# Fitting a nanobody to an enterobacterial fimbrial protein

This site on a fimbrial protein from Enterobacteriaceae posed a mixed chemical problem. A binder had to satisfy the backbone hydrogen bonds of an exposed strand, cover nonpolar side chains and accommodate the charged residues among them. All structures and outcomes here were computed rather than measured, so they are only predictions of binding.

Target sequence: MTPMKKLLWLLLTVSLGGQAAVSPDRTRIIFNGENKAASLKLTNASKERPYLAYSWIEDEEGNKSDAFFAALPPMLRLEPGTMTQIRIVKQSRVSTLPANRESLFYYNVREIPPTANVADGHAVVQVAMQSKIKMFWRPAAIKKKLGERTELAMTYTLSGGALQVNNPTPYYLTLAYFGNDLKGVIPGFSTALLAPFTSARLPVGTSGRADFYLGYMDDYGALRMLRLQCHGACTASEPEAKK

Starting nanobody: EVQLLESGGGEVQPGGSLRLSCAASGFTISPYFMSWYRQAPGKQREWVSTIFRDGNAVYAESVKGRFTISRDNAKNTLYLQMSSLRAEDTAVYYCAAIEERPIPGSPNVFLLYKYWGQGTLVTVKP

Predicted structure:
Amino acid sequence: MTPMKKLLWLLLTVSLGGQAAVSPDRTRIIFNGENKAASLKLTNASKERPYLAYSWIEDEEGNKSDAFFAALPPMLRLEPGTMTQIRIVKQSRVSTLPANRESLFYYNVREIPPTANVADGHAVVQVAMQSKIKMFWRPAAIKKKLGERTELAMTYTLSGGALQVNNPTPYYLTLAYFGNDLKGVIPGFSTALLAPFTSARLPVGTSGRADFYLGYMDDYGALRMLRLQCHGACTASEPEAKK
Amino acid sequence: EVQLLESGGGEVQPGGSLRLSCAASGFTISPYFMSWYRQAPGKQREWVSTIFRDGNAVYAESVKGRFTISRDNAKNTLYLQMSSLRAEDTAVYYCAAIEERPIPGSPNVFLLYKYWGQGTLVTVKP
Repeated sequence: MTPMKKLLWLLLTVSLGGQAAVSPDRTRIIFNGENKAASLKLTNASKERPYLAYSWIEDEEGNKSDAFFAALPPMLRLEPGTMTQIRIVKQSRVSTLPANRESLFYYNVREIPPTANVADGHAVVQVAMQSKIKMFWRPAAIKKKLGERTELAMTYTLSGGALQVNNPTPYYLTLAYFGNDLKGVIPGFSTALLAPFTSARLPVGTSGRADFYLGYMDDYGALRMLRLQCHGACTASEPEAKK
Repeated sequence: EVQLLESGGGEVQPGGSLRLSCAASGFTISPYFMSWYRQAPGKQREWVSTIFRDGNAVYAESVKGRFTISRDNAKNTLYLQMSSLRAEDTAVYYCAAIEERPIPGSPNVFLLYKYWGQGTLVTVKP
């Protein structure tokens, strides 16, 4: 058995262990306040086994609550290889949320196999995978214009061994990349969520570098890259067109 | 002693009805989601229905519209109301209590099929 076969086996095991059979079709939901509902698709990627899908909403603190939103149906069966639609409906209490900024919630779905491989009388342990994705409540008063790129309003300053990212907008910003180049993130960087009207600091090290790449996620879940050129304050530009 | 005990099985004509009960002793059912399974002679045990802690229920397609699962946490009892019974519903019916246990540092959970009843026989005469 060669070292390469052991490494390949290890990679396959990690991939299989990290995948849910039931998953949503997106990594975030934008709930526009002018609408009564938002929708998403759930897919059962298993070719052999049916799954139950258990859905719920959590508030920003991670508490399960139907006070503002409800996921419908909260429980359903997905046949192998099929997909279905989930509706998230707003409740009247959304009127108590701030009208001048986004509010953060989470949509959750947990897969439950309805059939257990069980010998009679013996306890069985299974892992039930869960997907948790962000849901941004966007009040009608801060509706985006078609094609608007509000993420470009962010400002950046390099000081004290860190990049200060300032969000002057009423929207959440997901920072999914920060690197010296497009070949990888700076060690220690992890995806960050920057709330409306707040700032964050991203460590850069002591090398004296003033040229960085920052990636954010847009409303559709696409990674968008910016090149930052810093002389204290930073100028943001889109990287050169594909070569 | 910790136990799930099914009752209410028996013989019935096609189109008839039965109500199964599953009484828990030695533990409370309220933190568990509860399921009915059945096993016909010579076949694998198959899932029939699940009721969750919040009262939401899901059914196998073969019983949907004919069977109703319910729970009474105050009486520590799970029920299965069966109607429009057919010959293919003949089986031993089992209840089970399933516990969700957190996995530290993960949104995923362990599902532990912790308690099973011994079964009650339902026979639908041909």

Numbering runs sequentially along each chain, without an antibody scheme, and residues belong to the nanobody unless marked as the target's. In the starting model, CDR3 paired with the strand spanning target V124 to A128, while CDR1, CDR2 and the framework covered target L52, M75 and I112.

## The CDR3 strand and the CDR2 face

Trial 1 made the replacement K114Y in CDR3, where the lysine had no consistent contact with the target. Predicted binding was improved, and this became the running best. In a shifted pose, the tyrosine lay against target A116 and Q126, hydrogen-bonded to the backbone of target P113 and paired its main chain with target V124. A ring probably offered a better packing surface than the flexible lysine.

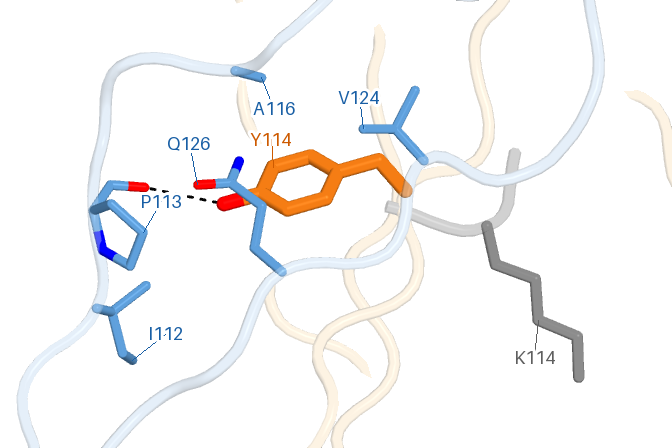
K114Y near target P113, A116, V124 and Q126, with the old binder laid onto the new pose, the old side chain gray, the new one orange and target residues blue. Here and below, any dashes link polar atoms that lie close in one sampled model; the description keeps to bonds found in a majority of the models.

Trial 2 introduced F52D in CDR2, removing a ring that touched target Y54, M75 and I112. The design ranked far better and became the running best, now carrying both replacements. The aspartate kept only the contact with target Y54, but the pose moved, F33 reached target M75, and the P107 backbone hydrogen-bonded to target R110. Y113 now paired with target V124, leaving Y114 against target A123. A smaller residue may have let its neighbors settle, and a negative charge may have suited a site bearing several basic residues.

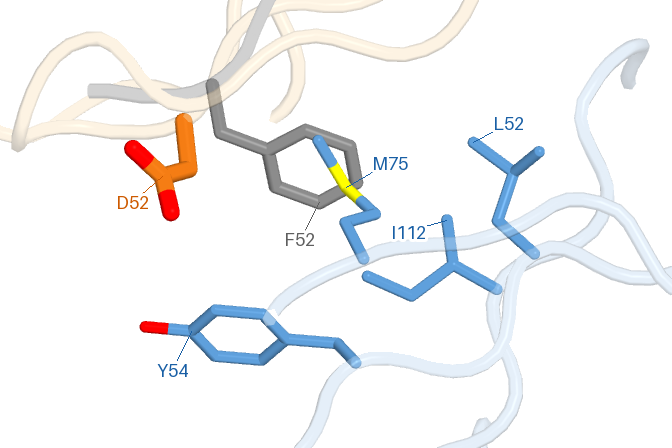
F52D beside target L52, Y54, M75 and I112.

Trial 3 tested L112Y at a CDR3 leucine resting on target V125. Predicted binding was essentially unchanged. The tyrosine met the same valine, so its extra bulk apparently added little.

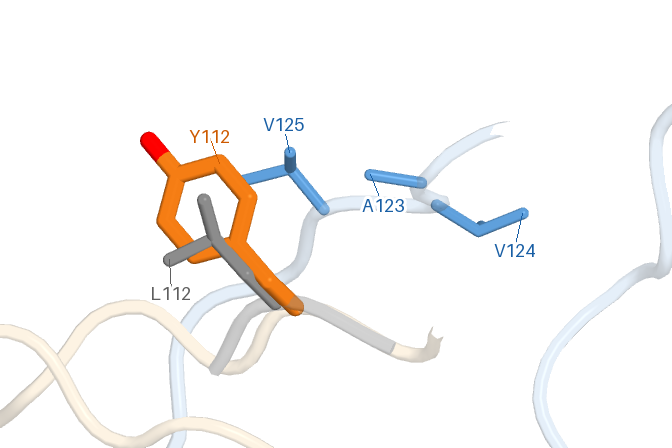
L112Y beside target A123, V124 and V125.

In trial 4, F110W enlarged a CDR3 ring that contacted target L11, V125 and V127. It ranked about level with the running best and was not kept. The pose shifted, and the tryptophan lay against target R110, A128 and Q130, hydrogen-bonding with the latter two. One set of contacts seems to have been traded for another of similar worth.

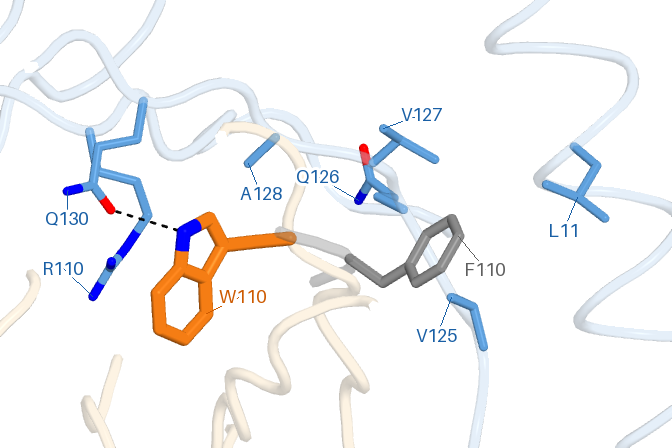
F110W among target L11, R110, V125, V127, A128 and Q130.

## CDR2 and the middle of CDR3

Trial 5, D52Y, replaced the aspartate lying against target Y54. The predicted effect was negative. The tyrosine still touched that residue, but the binder moved, and framework residues Y37 and W47 lost contact with target P114. As with the original phenylalanine, a ring here probably interfered with the seating of the wider face.

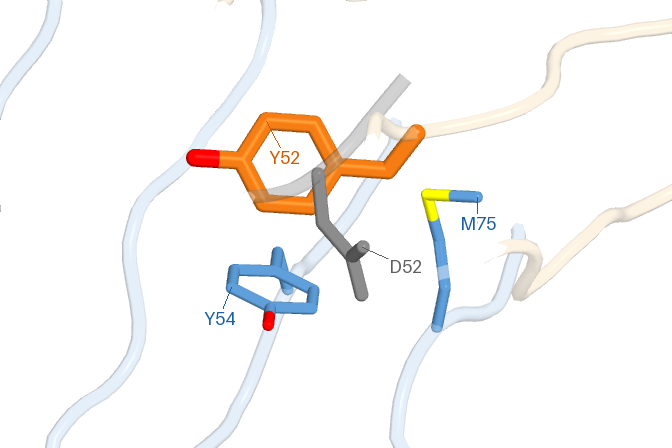
D52Y next to target Y54 and M75.

Trial 6 made V109T in CDR3, where valine leaned on target R110 and paired its backbone with target A128. This was a poorer predicted binder. Threonine preserved both contacts, although the bond from P107 to target R110 disappeared. Since the two side chains have similar shapes, the likely cost was partly burying a hydroxyl in place of a methyl.

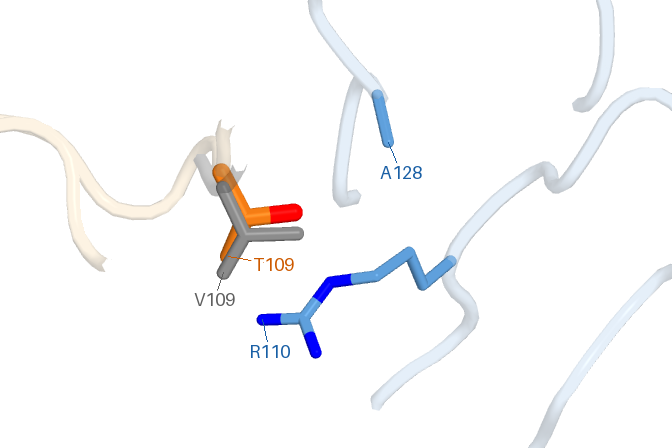
V109T with target R110 and A128.

Trial 7 tried N56I at a CDR2 asparagine touching target P74. It ranked worse. Isoleucine met the same proline, while P107 lost its bond to target R110 and Y114 left target A123. The local contacts did not explain the decline.

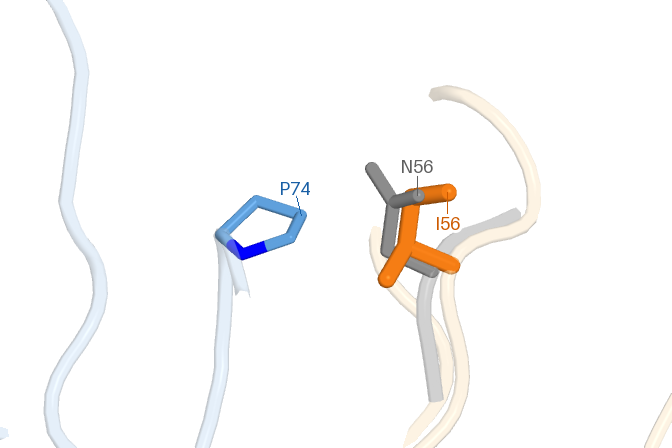
N56I beside target P74.

Trial 8, D52R, reversed the charge of the residue against target Y54. Predicted binding was greatly reduced. Arginine contacted target Y54 and M75 and hydrogen-bonded to the backbones of target S55 and P74, yet Y37 and W47 again parted from target P114. Its length and positive charge probably cost more than the new bonds returned.

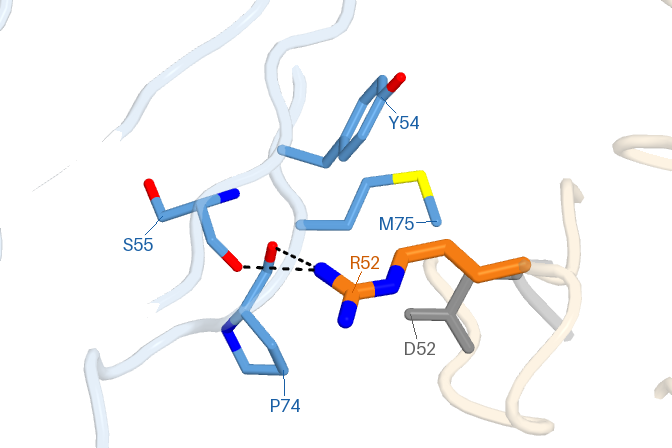
D52R among target Y54, S55, P74 and M75.

## Along CDR3 to the target loop

Trial 9 used F110Q to replace the ring lying on target L11, V125 and V127. The predicted effect was neutral. Glutamine retained only target V125, while I103 picked up target V127, which may have compensated for the missing ring.

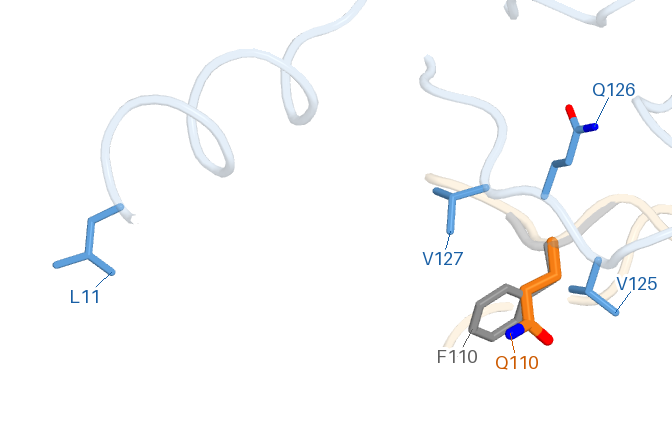
F110Q near target L11, V125, Q126 and V127.

In trial 10, V109I lengthened the residue that met target R110 and A128. The ranking hardly moved. In a shifted pose, isoleucine sat against target M129, and N108 paired its backbone with target Q130. A slightly larger nonpolar group appeared acceptable, without offering an advantage.

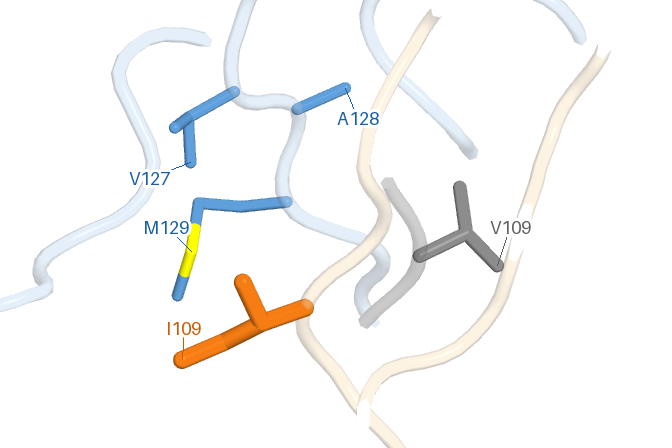
V109I near target V127, A128 and M129, with the old binder laid onto the new pose.

Trial 11 made Y113T, at a tyrosine that touched target A116 and hydrogen-bonded to the backbones of target P113 and V124. Predicted binding stayed about the same. Threonine only grazed target V125, but the pose changed, and new contacts from N108 to target Q130 and from V109 to target M129 may have offset the loss.

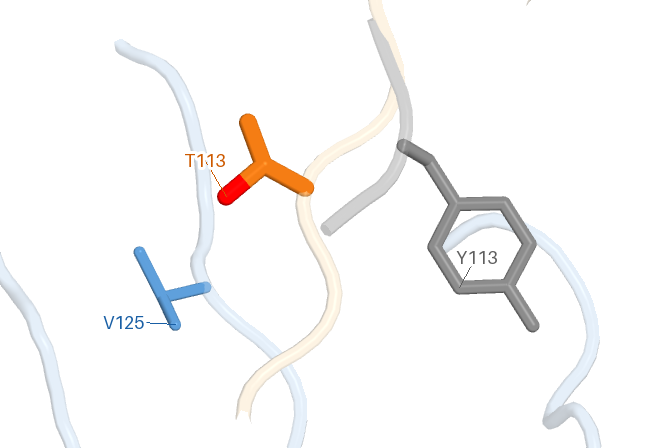
Y113T near target V125, with the old binder laid onto the new pose.

Trial 12, Y115F, removed the hydroxyl from a CDR3 residue that just brushed target A116, G121 and H122. It was expected neither to help nor to hurt. Phenylalanine settled on target A116 and paired its backbone with target G121, and R45 formed a salt bridge with target D120. These contacts may have been too exposed to water to contribute much.

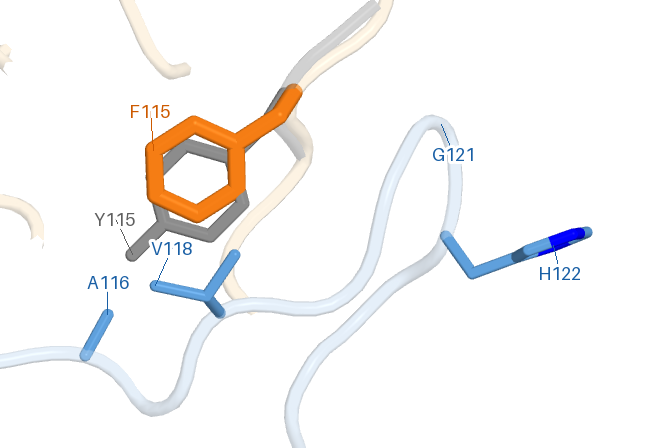
Y115F beside target A116, V118, G121 and H122.

Trial 13 replaced the same loosely engaged tyrosine through Y115H. It also ranked alongside the running best, which stayed in place. Histidine touched target A119, suggesting that this loop accommodated different rings with little preference.

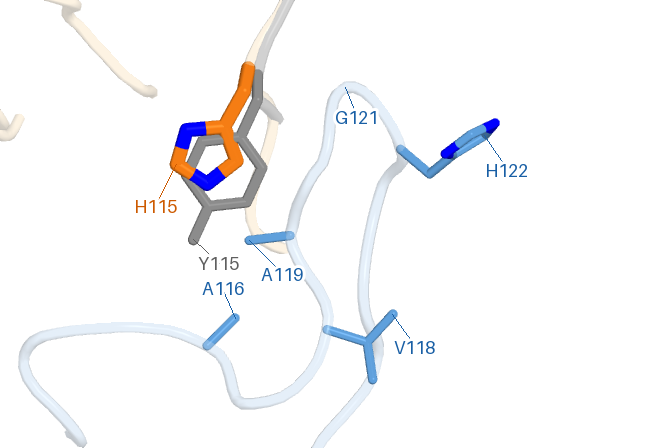
Y115H beside target A116, V118, A119, G121 and H122.

## Around target M75 and R110

Trial 14 tested I51M in CDR2, where isoleucine made only glancing contact with target M75. Predicted binding was effectively unchanged. Methionine was just as marginal, so this side chain probably contributed little to the interface.

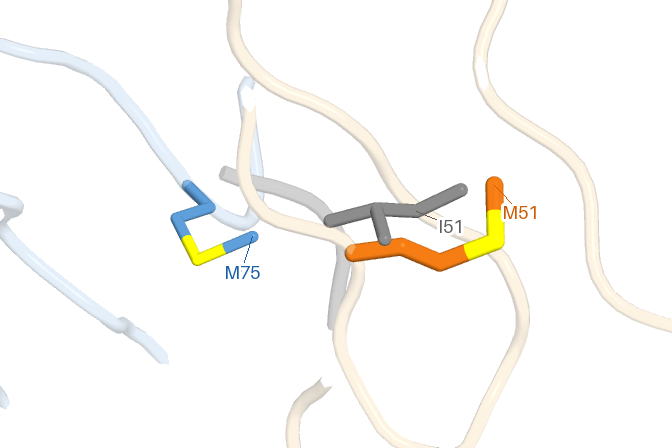
I51M near target M75.

Trial 15 made V109S at the valine that rested on target R110 and paired with target A128. The result was a much poorer predicted binder. Serine kept the backbone bond but lost the packing against the arginine, and the pose shifted. Together with threonine, this suggested that predicted binding fell as nonpolar surface was removed here.

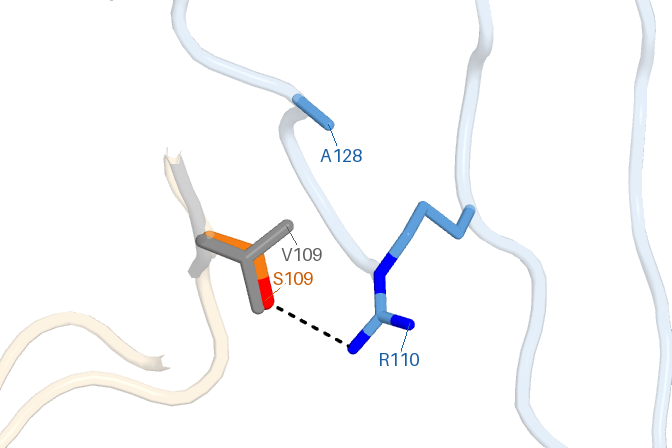
V109S with target R110 and A128.

In trial 16, F33Y added a hydroxyl to the CDR1 ring nestled among target Y54, M75 and I112. The predicted effect was strongly negative. Tyrosine held on to target I112 alone. The hydroxyl probably did not fit this largely nonpolar patch and displaced the ring.

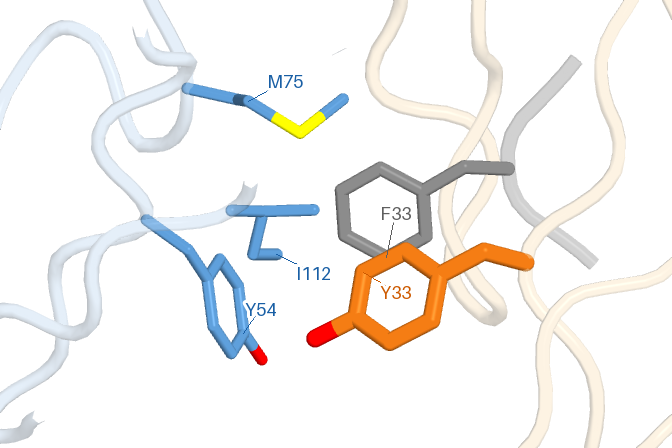
F33Y among target Y54, M75 and I112.

Trial 17, V109Y, put a ring in place of the valine contacting target R110 and A128. It ranked about the same and was not kept. Tyrosine preserved both contacts and added a hydrogen bond to target R110, and its ring plausibly supplied the nonpolar surface that serine and threonine lacked. The P107 bond to that arginine vanished with every replacement at 109, including the neutral ones, so its loss alone could not explain the differences.

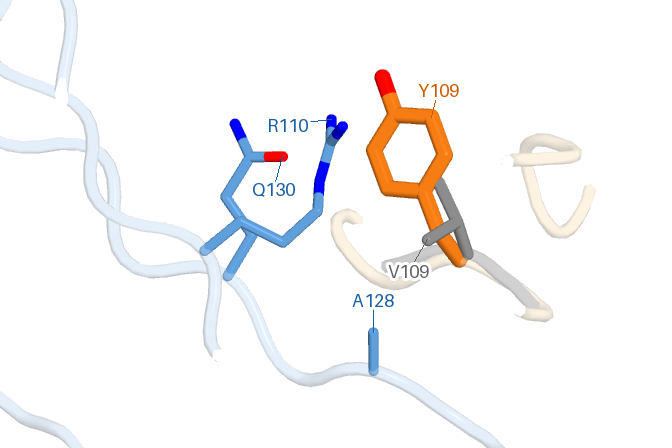
V109Y with target R110, A128 and Q130.

## The interface as a whole

The best design came from trial 2, carried K114Y and F52D, and ranked far better than the start, with a confidently predicted interface.

Final nanobody: EVQLLESGGGEVQPGGSLRLSCAASGFTISPYFMSWYRQAPGKQREWVSTIDRDGNAVYAESVKGRFTISRDNAKNTLYLQMSSLRAEDTAVYYCAAIEERPIPGSPNVFLLYYYWGQGTLVTVKP

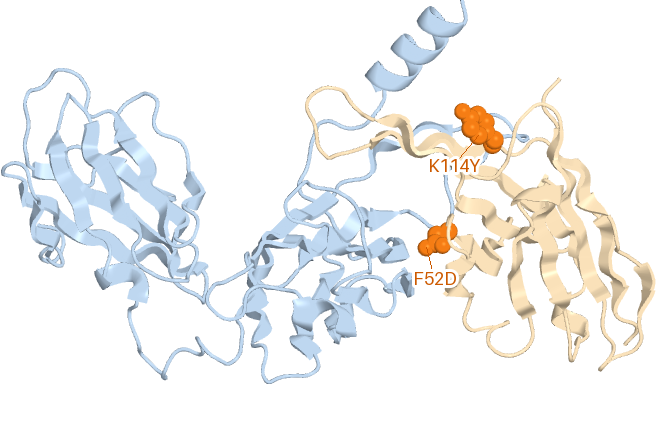
The final complex, with the target pale blue, the binder pale orange and the side chains changed by K114Y and F52D as orange spheres.

The predictions favored a binder whose CDR3 paired with the target strand through the backbones of positions 109, 111 and 113. E100 formed a salt bridge with target R110, D54 formed one with target K64, and Y37 and W47 engaged target P114, although none of those binder residues was varied.

The clearest side-chain preferences were phenylalanine at 33 against target Y54, M75 and I112, a small acidic residue at 52, and nonpolar surface at 109 from valine, isoleucine or tyrosine. Tyrosine was preferred to lysine at 114, and asparagine to isoleucine at 56. Positions 51, 110, 112, 113 and 115 tolerated the replacements tried. The predictions argued against a ring or arginine at 52, serine or threonine at 109, and a hydroxyl on the ring at 33.